# A nanobody against the thioesterase YigI, edit by edit

Let us begin with an arginine. It sat between a glycine and a serine, in a short loop beside a run of strands on our target, the medium/long-chain acyl-CoA thioesterase YigI from unclassified Planctomycetota. Nobody measured binding here: every structure and outcome came from prediction.

The target, possibly one domain of the protein: MSPDPAPLSSFNQHLGFEVEDREDGTSLVRLPEGHNLRNELGVVHGGVAMALLDSAMGRTAVRSLEPGARAATVQFSVQFLAPAEGRLTASARVARAGRSIAFMEGECIRDDGVVVARAHGTWAVRRPESA

The starting nanobody: QVQLVESGGGLVQAGGSLRLSCAASGRISKDDDMGWFRQAPGKEREFVAVVDWSGGSPDYAHSVKGRFTISRDNAKNTVYLQMNSLKPEDTAVYYCAVLDWQSPDSITVYWGQGTQVTVSS

Structure prediction before any mutation:
């Protein structure tokens, strides 16, 4: 059983992110249509895509582990591939999980199927009885 | 505050071995993991290995498992990376890391300055 969903951080709540926890243990994190967080050129700020990806990868990492386990971001890299417009959906998968480390991958996609950004990185894992 | 100093890097021919060391100064708690990451030219920093205080059940990147061994000496606050069967693709700057759990949900990563490993074919 997955733990109860934690509330989004105040930063993510301020950005208006929405979460969908799926039965397969992954989580989608979305910026809804009409929530326009734009840069100087009128395009959704690249930091928004990064925040969506970090949230999706971190939440998916925690949900992939036994109850009581924790995960925290060590580092991840993001490639910005296309302009971020409209509704954005970030998804993530566990590439591999060890005892103390999970490798995560993520994509941020527009409704028309265009990948706006891709990410991969390392999350630290703390298990309840790893002492 | 934790400060990390790596040593043991160098030039080695493919198939050879090197042993990296990383000495930590400052406070290391039994909840902290120690590990190694690496960064090749033009690439992102990537995970190599990590070990908890007990030294049991370390984790390795798939690309190094079976060839690299991480260990730690808690009396010296030092983590080691024994690198065997080195390949040219192992060429990178190797960074020591301490994964300091600030709370159940929060981590700080302390990084060393890095040590160059170059594997010639």
């Amino acid at each position: 059983m997955s733990p109860d969903p934690a509330p989004l951080s105040s930063f993510n709540q301020h950005l208006g992110f929405e979460v969908e926890d799926r039965e397969d243990g992954t989580s989608l994190v979305r910026l809804p249509e009409g929530h326009n967080l734009r840069n100087e050129l009128g395009v959704v700020h690249g930091g928004v895509a990064m925040a969506l990806l970090d949230s999706a990868m971190g939440r998916t990492a925690v949900r992939s582990l036994e109850p009581g386990a924790r995960a925290a971001t060590v580092q991840f890299s993001v490639q910005f591939l296309a302009p971020a417009e409209g509704r954005l959906t970030a998804s993530a998968r566990v590439a591999r999980a060890g005892r103390s480390i999970a490798f995560m991958e993520g994509e941020c996609i527009r409704d028309d199927g265009v990948v706006v950004a891709r990410a991969h990185g390392t999350w630290a894992v703390r298990r309840p009885e790893s002492a | 505050q934790v400060q990390l100093v790596e040593s043991g890097g160098g030039l080695v021919q493919a198939g050879g071995s090197l042993r990296l060391s990383c000495a930590a100064s400052g406070r290391i708690s039994k909840d902290d993991d120690m590990g190694w990451f690496r960064q090749a030219p033009g690439k992102e920093r990537e995970f190599v290995a990590v070990v908890d205080w007990s030294g049991g059940s370390p984790d390795y990147a798939h690309s190094v498992k079976g060839r690299f061994t991480i260990s730690r000496d808690n009396a010296k606050n030092t983590v080691y990376l024994q690198m065997n069967s080195l390949k040219p693709e192992d060429t990178a700057v190797y960074y020591c890391a301490v994964l300091d759990w600030q709370s159940p949900d929060s981590i700080t990563v302390y990084w060393g300055q890095g040590t160059q490993v170059t594997v010639s074919s």

I number each chain sequentially, without an antibody scheme, which makes our arginine Arg99. At the start, binder Asp59 hydrogen-bonded to that loop's backbone, and binder Trp101 lay across target strands between Arg70 and Arg126. Binder Asp105 and Asp31, respectively, formed salt bridges with those two arginines.

A script edited the nanobody, and each trial was compared with the best design so far.

## Trial 1: Asp31Trp, Pro58Thr, Ile107Trp

The modelled interaction got weaker. In CDR1, Trp31 traded the salt bridge with target Arg126 for a backbone hydrogen bond. In CDR3, Trp107 touched target Ala72 just as isoleucine had, while CDR2's Thr58 made no lasting contact. Perhaps the added bulk did not repay the lost charge pair.

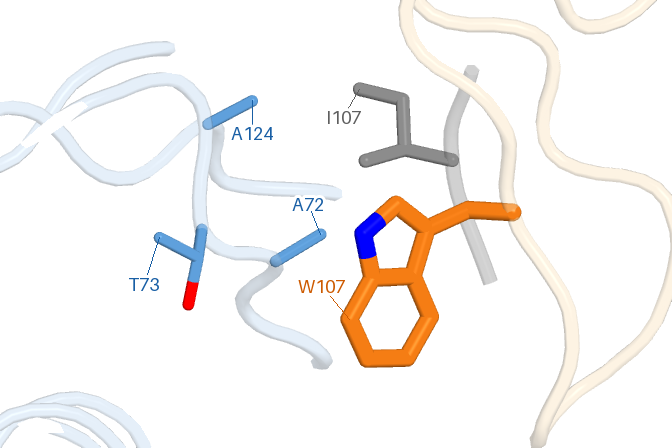
Ile107Trp near target Ala72, Thr73 and Ala124, with the old side chain gray, the new one orange and target residues blue. Throughout, dashed lines are the polar contacts of just the one model drawn; the text goes by what most predictions agree on, which may be fewer bonds.

## Trial 2: Asp52Glu, Asp59Gln, Pro104Leu, Ile107Pro

This variant was inferior by the score. In CDR2, the longer Glu52 reached target Arg99 for a salt bridge, but Gln59 lost its contacts with that arginine. In CDR3, Leu104 only grazed target Arg70, where proline had rested, and Pro107 stayed on target Ala72. A looser hold on the loop may have outweighed the new bridge.

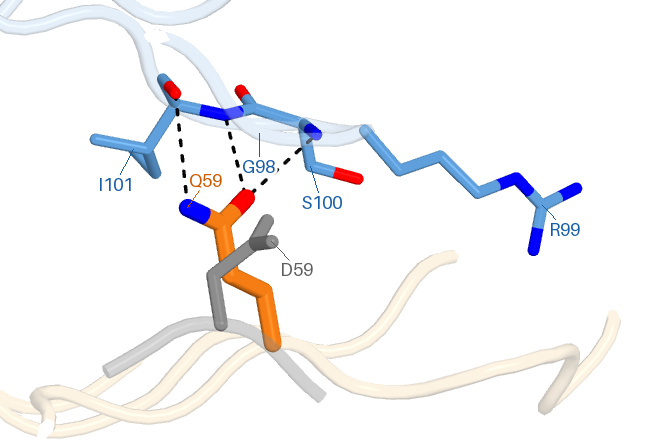
Asp59Gln beside target Gly98, Arg99, Ser100 and Ile101.

## Trial 3: Asp33Val, Val50Ser, Ile107Trp

These edits brought a predicted gain and were carried forward. CDR1's Val33 settled against target Ser100 and Ala124, which the aspartate had scarcely reached. CDR2's Ser50 exchanged packing on target Ile101 for a hydrogen bond to Ser100. This time Trp107 also met target Thr73, hydrogen-bonding to its backbone. Having appeared in both a loss and a gain, that tryptophan could not claim the credit alone.

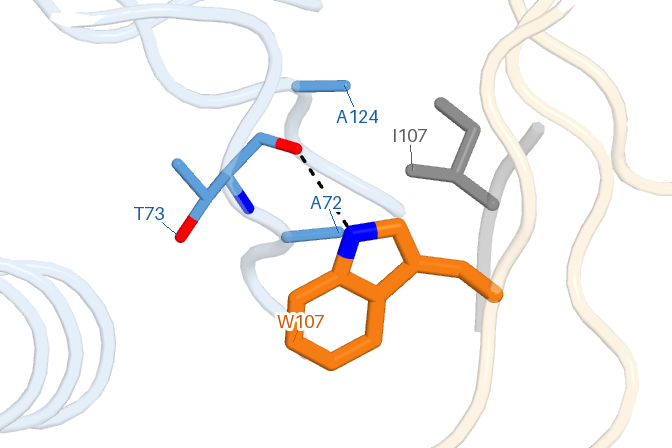
Ile107Trp with target Ala72, Thr73 and Ala124.

## Trial 4: Asp31Trp, Pro58Thr, Thr108Ser

The modelled interaction grew stronger, and this became the best design so far. Trp31 lay against target Arg126, giving up the salt bridge but removing a negative charge that now sat near target Glu129. Thr58 brushed the loop, CDR3's Ser108 made no stable contact, and binder Asp105 regained its bridge to target Arg70. Two of these edits had appeared in the first trial's loss, so context seemed to matter.

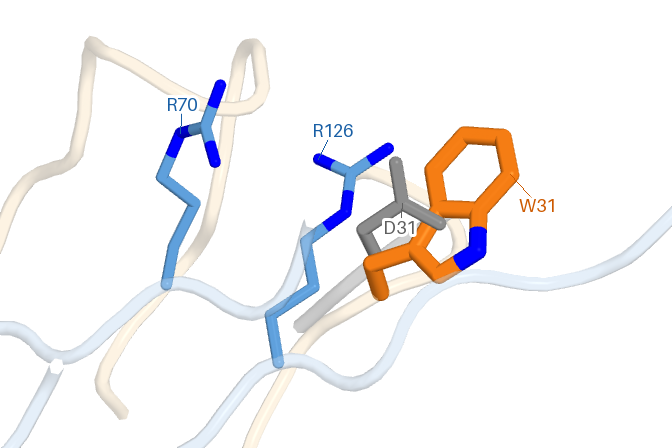
Asp31Trp with target Arg70 and Arg126.

## Trial 5: Ser29Thr, Trp31Tyr, Ser50Val

Here we had a predicted loss. Tyr31 stayed on target Arg126 and added a hydrogen bond to Glu129, while nearby Thr29 remained off the interface. However, Val50 had no hydroxyl for target Ser100, and binder Asp59 lost several loop contacts, which was plausibly the greater cost.

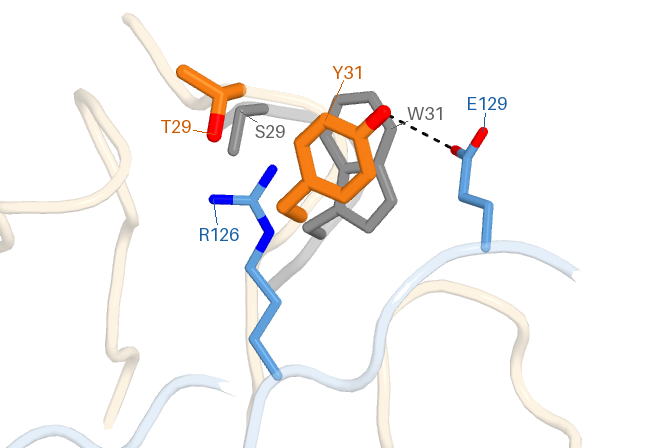
Trp31Tyr and Ser29Thr with target Arg126 and Glu129.

## Trial 6: Ser57Val, Asp59Tyr, Ser103Gln

The modelled interaction became much weaker, and the nanobody adopted another pose. CDR2's Val57 moved from target Arg99 to Gly86, Tyr59 went to target Arg38 and Gly42, and CDR3's Gln103 found no regular partner. A small carboxylate can accept several backbone hydrogen bonds at once, something a tyrosine probably could not reproduce.

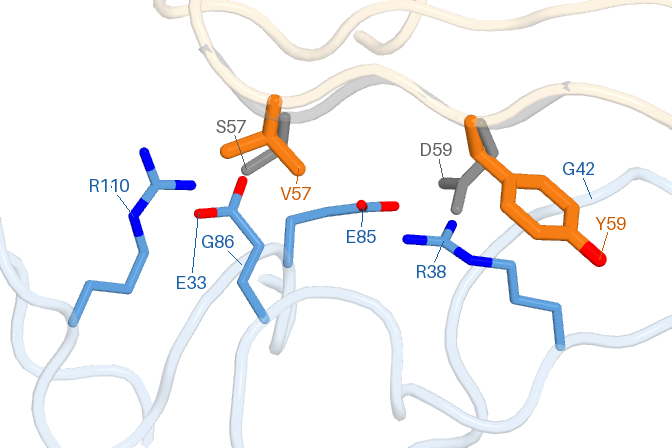
Asp59Tyr and Ser57Val near target Arg38, Gly42 and Gly86, with the old binder laid onto the new pose.

## Trial 7: Ser50Glu, Leu99Phe, Pro104Tyr

This trial was far inferior by the score, and the nanobody could not be placed reliably. All three edits enlarged interface residues: Ser50 had faced the target loop, CDR3's Leu99 had covered target Ala72, Val74 and Ala124, and Pro104 had touched target Arg70 and Arg126. Crowding was one possible cause.

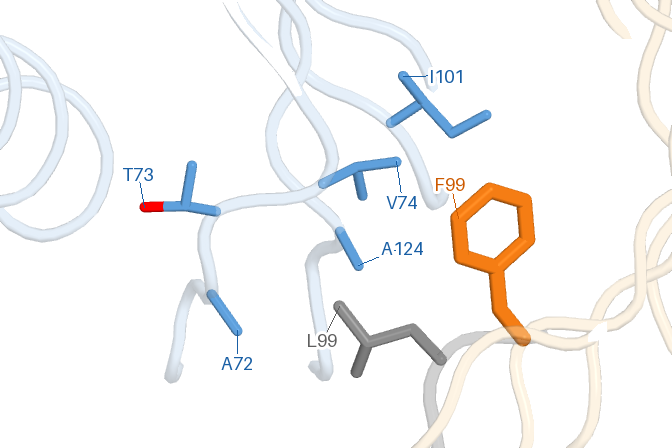
Leu99Phe with target Ala72, Val74 and Ala124.

## Trial 8: Asp52Asn, Asp59Tyr, Pro104Phe

The predicted loss was large, with no trustworthy pose to inspect. Asp52 had only skimmed target Ser100, so my suspicion fell on the rings replacing Asp59 at the target loop and Pro104 by the two target arginines.

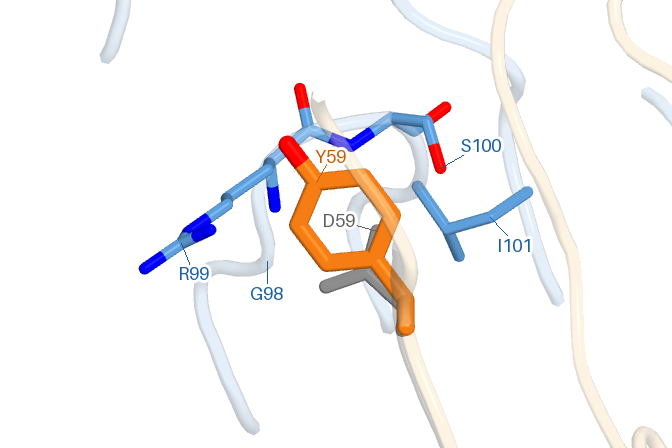
Asp59Tyr at target Gly98 to Ile101, with the variant laid onto the earlier design's pose.

## Trial 9: Asp59Phe, Ser103Pro, Asp105Tyr

The modelled interaction weakened sharply as the nanobody shifted elsewhere. Phe59 landed on target Arg38 and Gly42, Tyr105 on target Gly46 and Phe80, and Pro103 just reached that phenylalanine. Removing both aspartates had taken away the loop hydrogen bonds and the bridge to target Arg70, which likely helped set the orientation.

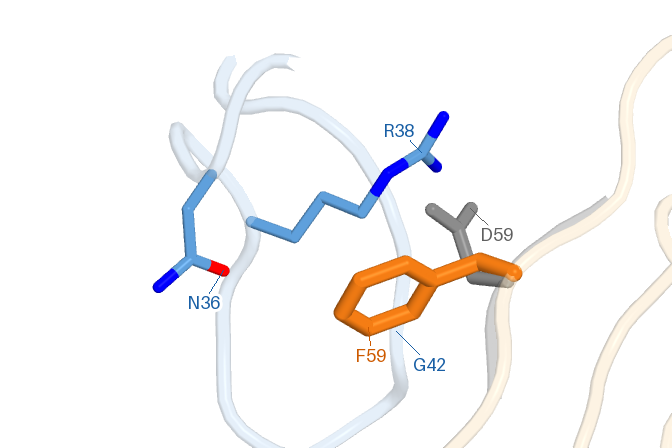
Asp59Phe near target Asn36, Arg38 and Gly42, with the old binder laid onto the new pose.

## Trial 10: Trp31Phe, Val33Ser, Trp107Leu

The result was inferior by the score. Phe31 slipped off target Arg126 and Ser33 off target Ala124, although Leu107 still met target Ala72. Binder Ser50 also lost its contacts. Three smaller side chains apparently covered this surface less well.

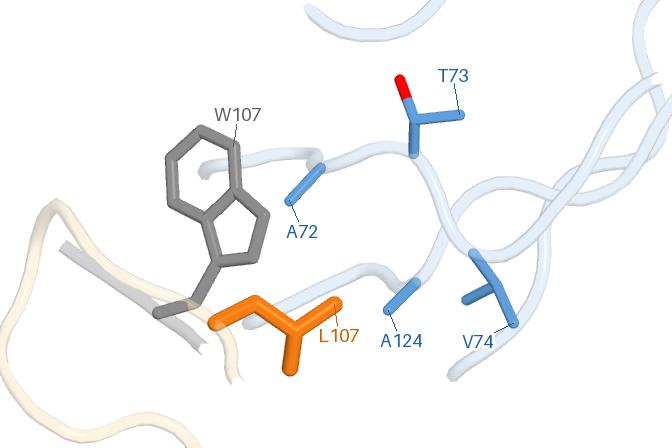
Trp107Leu with target Ala72, Thr73, Val74 and Ala124.

## Trial 11: Trp31Asn, Ser57Asn, Thr58Val

The modelled interaction was essentially unchanged, and the edits were not kept. Asn31 still lay against target Arg126, so that contact did not require a ring. Asn57 added hydrogen bonds to target Arg99 and Ser100, and Val58 remained peripheral. Extra hydrogen bonds did not guarantee a gain.

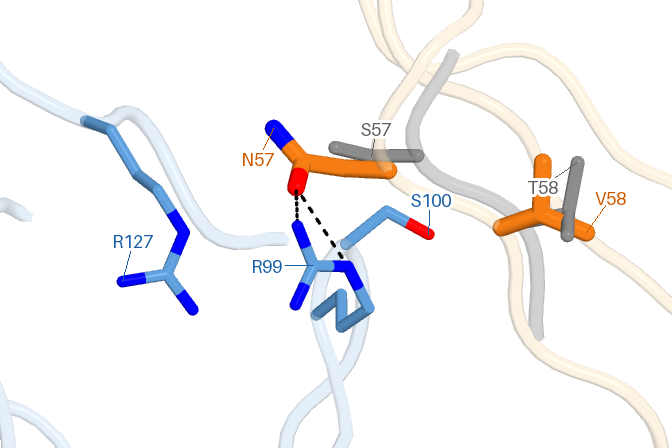
Ser57Asn and Thr58Val with target Arg99, Ser100 and Arg127.

## Trial 12: Ser50Thr, Val51His, Ser57Lys, Thr58Glu

These CDR2 edits produced a large predicted loss. Thr50 kept touching target Ile101 but lost the hydrogen bond to Ser100. Lys57 lay against target Arg99, while His51 and Glu58 made little or no contact. Over in CDR3, the bridge to target Arg70 disappeared. These changes only partly explained so steep a drop.

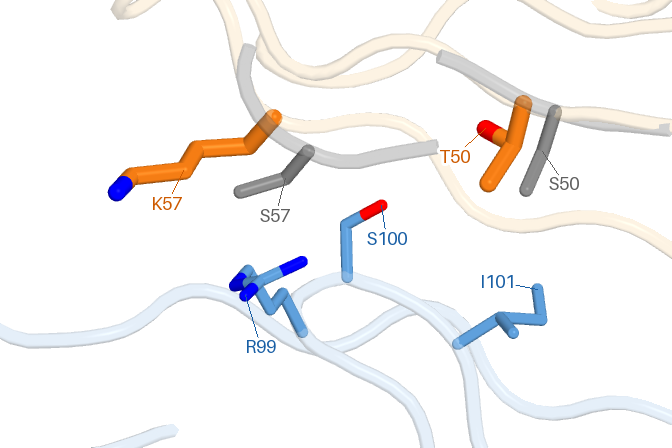
Ser50Thr and Ser57Lys with target Arg99, Ser100 and Ile101.

## Trial 13: Ser50Ile, Pro104Arg, Val109Ile

By the score, this variant was markedly inferior. Arg104 made a backbone hydrogen bond with target Arg70 but brought two positive charges together, which probably hurt. Ile50 pressed against target Ser100 without hydrogen-bonding, and CDR3's Ile109 stayed on target Val74.

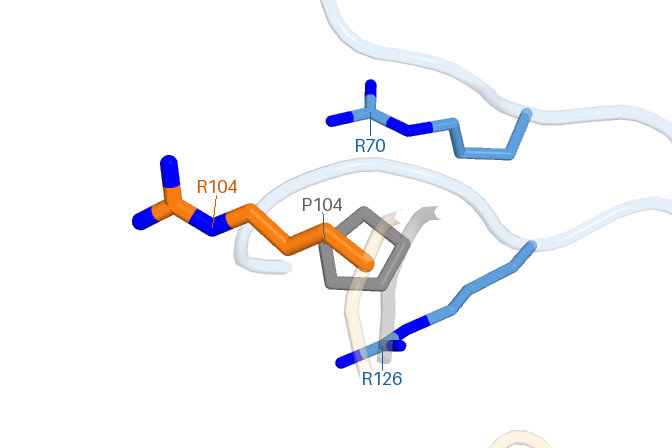
Pro104Arg with target Arg70 and Arg126.

## Trial 14: Val33Leu, Asp59Leu, Val109Ile

The modelled interaction got far weaker, and the pose was uncertain. Both valines had made nonpolar contacts, with target Ala124 and Val74, and their replacements were only a little bigger. Leu59 was the likelier cause: similar in size to aspartate, its side chain could accept no hydrogen bonds.

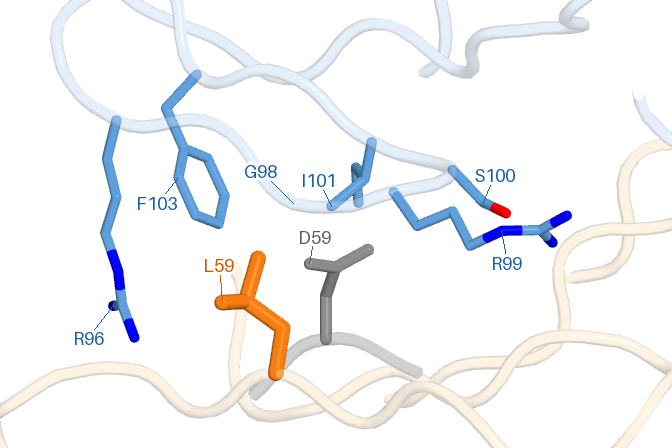
Asp59Leu with target Arg96, Gly98 to Ile101, and Phe103.

## Trial 15: Asp32Ser, Asp52Asn, Gly55Thr, Gly56Asp

This set was superior by the score and was carried forward. Asn52, whose amide can donate as well as accept, hydrogen-bonded to target Ser100, which the aspartate had hardly touched. Binder Ser57 also bonded to that serine, while the bonds from binder Ser50 and Asp59 to its side chain lapsed. CDR1's Ser32 and CDR2's Thr55 and Asp56 made no persistent contacts, though indirect effects remained possible.

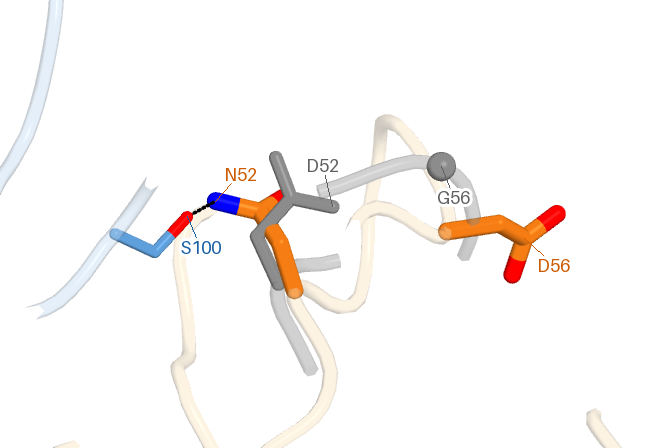
Asp52Asn and Gly56Asp with target Ser100.

## Trial 16: Asn52Ile, Ser103Gln, Asp105Met

A heavy predicted loss followed. Ile52 and Met105 still touched target Ser100 and Arg70, but without the hydrogen bond and salt bridge. Gln103 lost the backbone hydrogen bond to target Arg126. Simple packing seemed a poor substitute for these polar pairings.

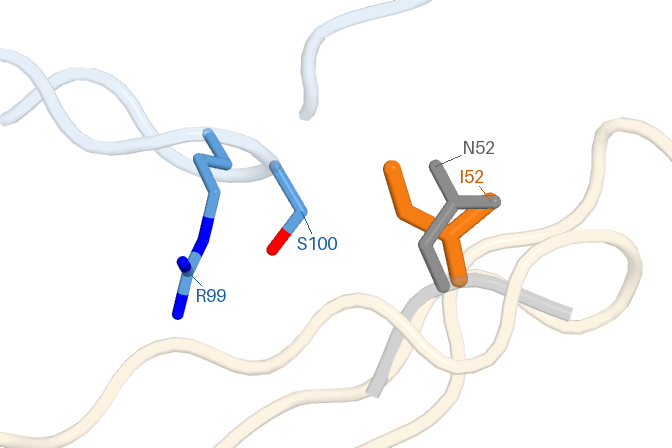
Asn52Ile with target Arg99 and Ser100.

## The resulting design

The best overall came from trial 15 and included the edits of trials 3 and 4. It was far superior to the start by the score, with a confidently predicted interface.

Its sequence: QVQLVESGGGLVQAGGSLRLSCAASGRISKWSVMGWFRQAPGKEREFVASVNWSTDSTDYAHSVKGRFTISRDNAKNTVYLQMNSLKPEDTAVYYCAVLDWQSPDSWSVYWGQGTQVTVSS

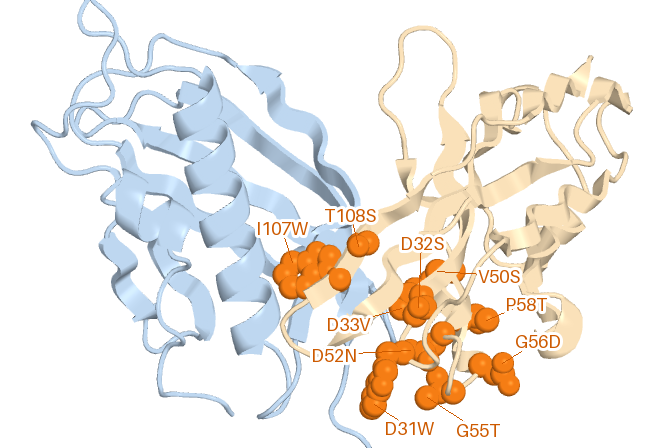
The final complex, target pale blue and binder pale orange, with side chains that differ from the start as orange spheres.

## What this target wanted

So what did the predictions favor? Edits always came in groups, so these are inferences.

At our arginine's loop, they favored binder Asp59, hydrogen-bonded to the backbone of target Arg99, Ser100 and Ile101. Every variant replacing it fared worse, and those with aromatics or leucine lost the pose. Nearby, they favored small polar residues on the binder: Ser50, Asn52, and serine or asparagine at 57.

Over the target strands, they favored nonpolar cover from binder Val33, Leu99, Trp101, Trp107 and Val109, supported by framework Phe37, Phe47 and Trp111. Of these, Trp101 and the framework residues were never varied.

Around target Arg70 and Arg126, they favored a compact Pro104 and an acidic Asp105 on the binder, with position 31 resting on Arg126, whether as tryptophan or asparagine.

They disfavored bulk at binder positions 50 and 104, positive charge beside the target's arginines, and hydrophobic replacements for the aspartates at binder positions 59 and 105.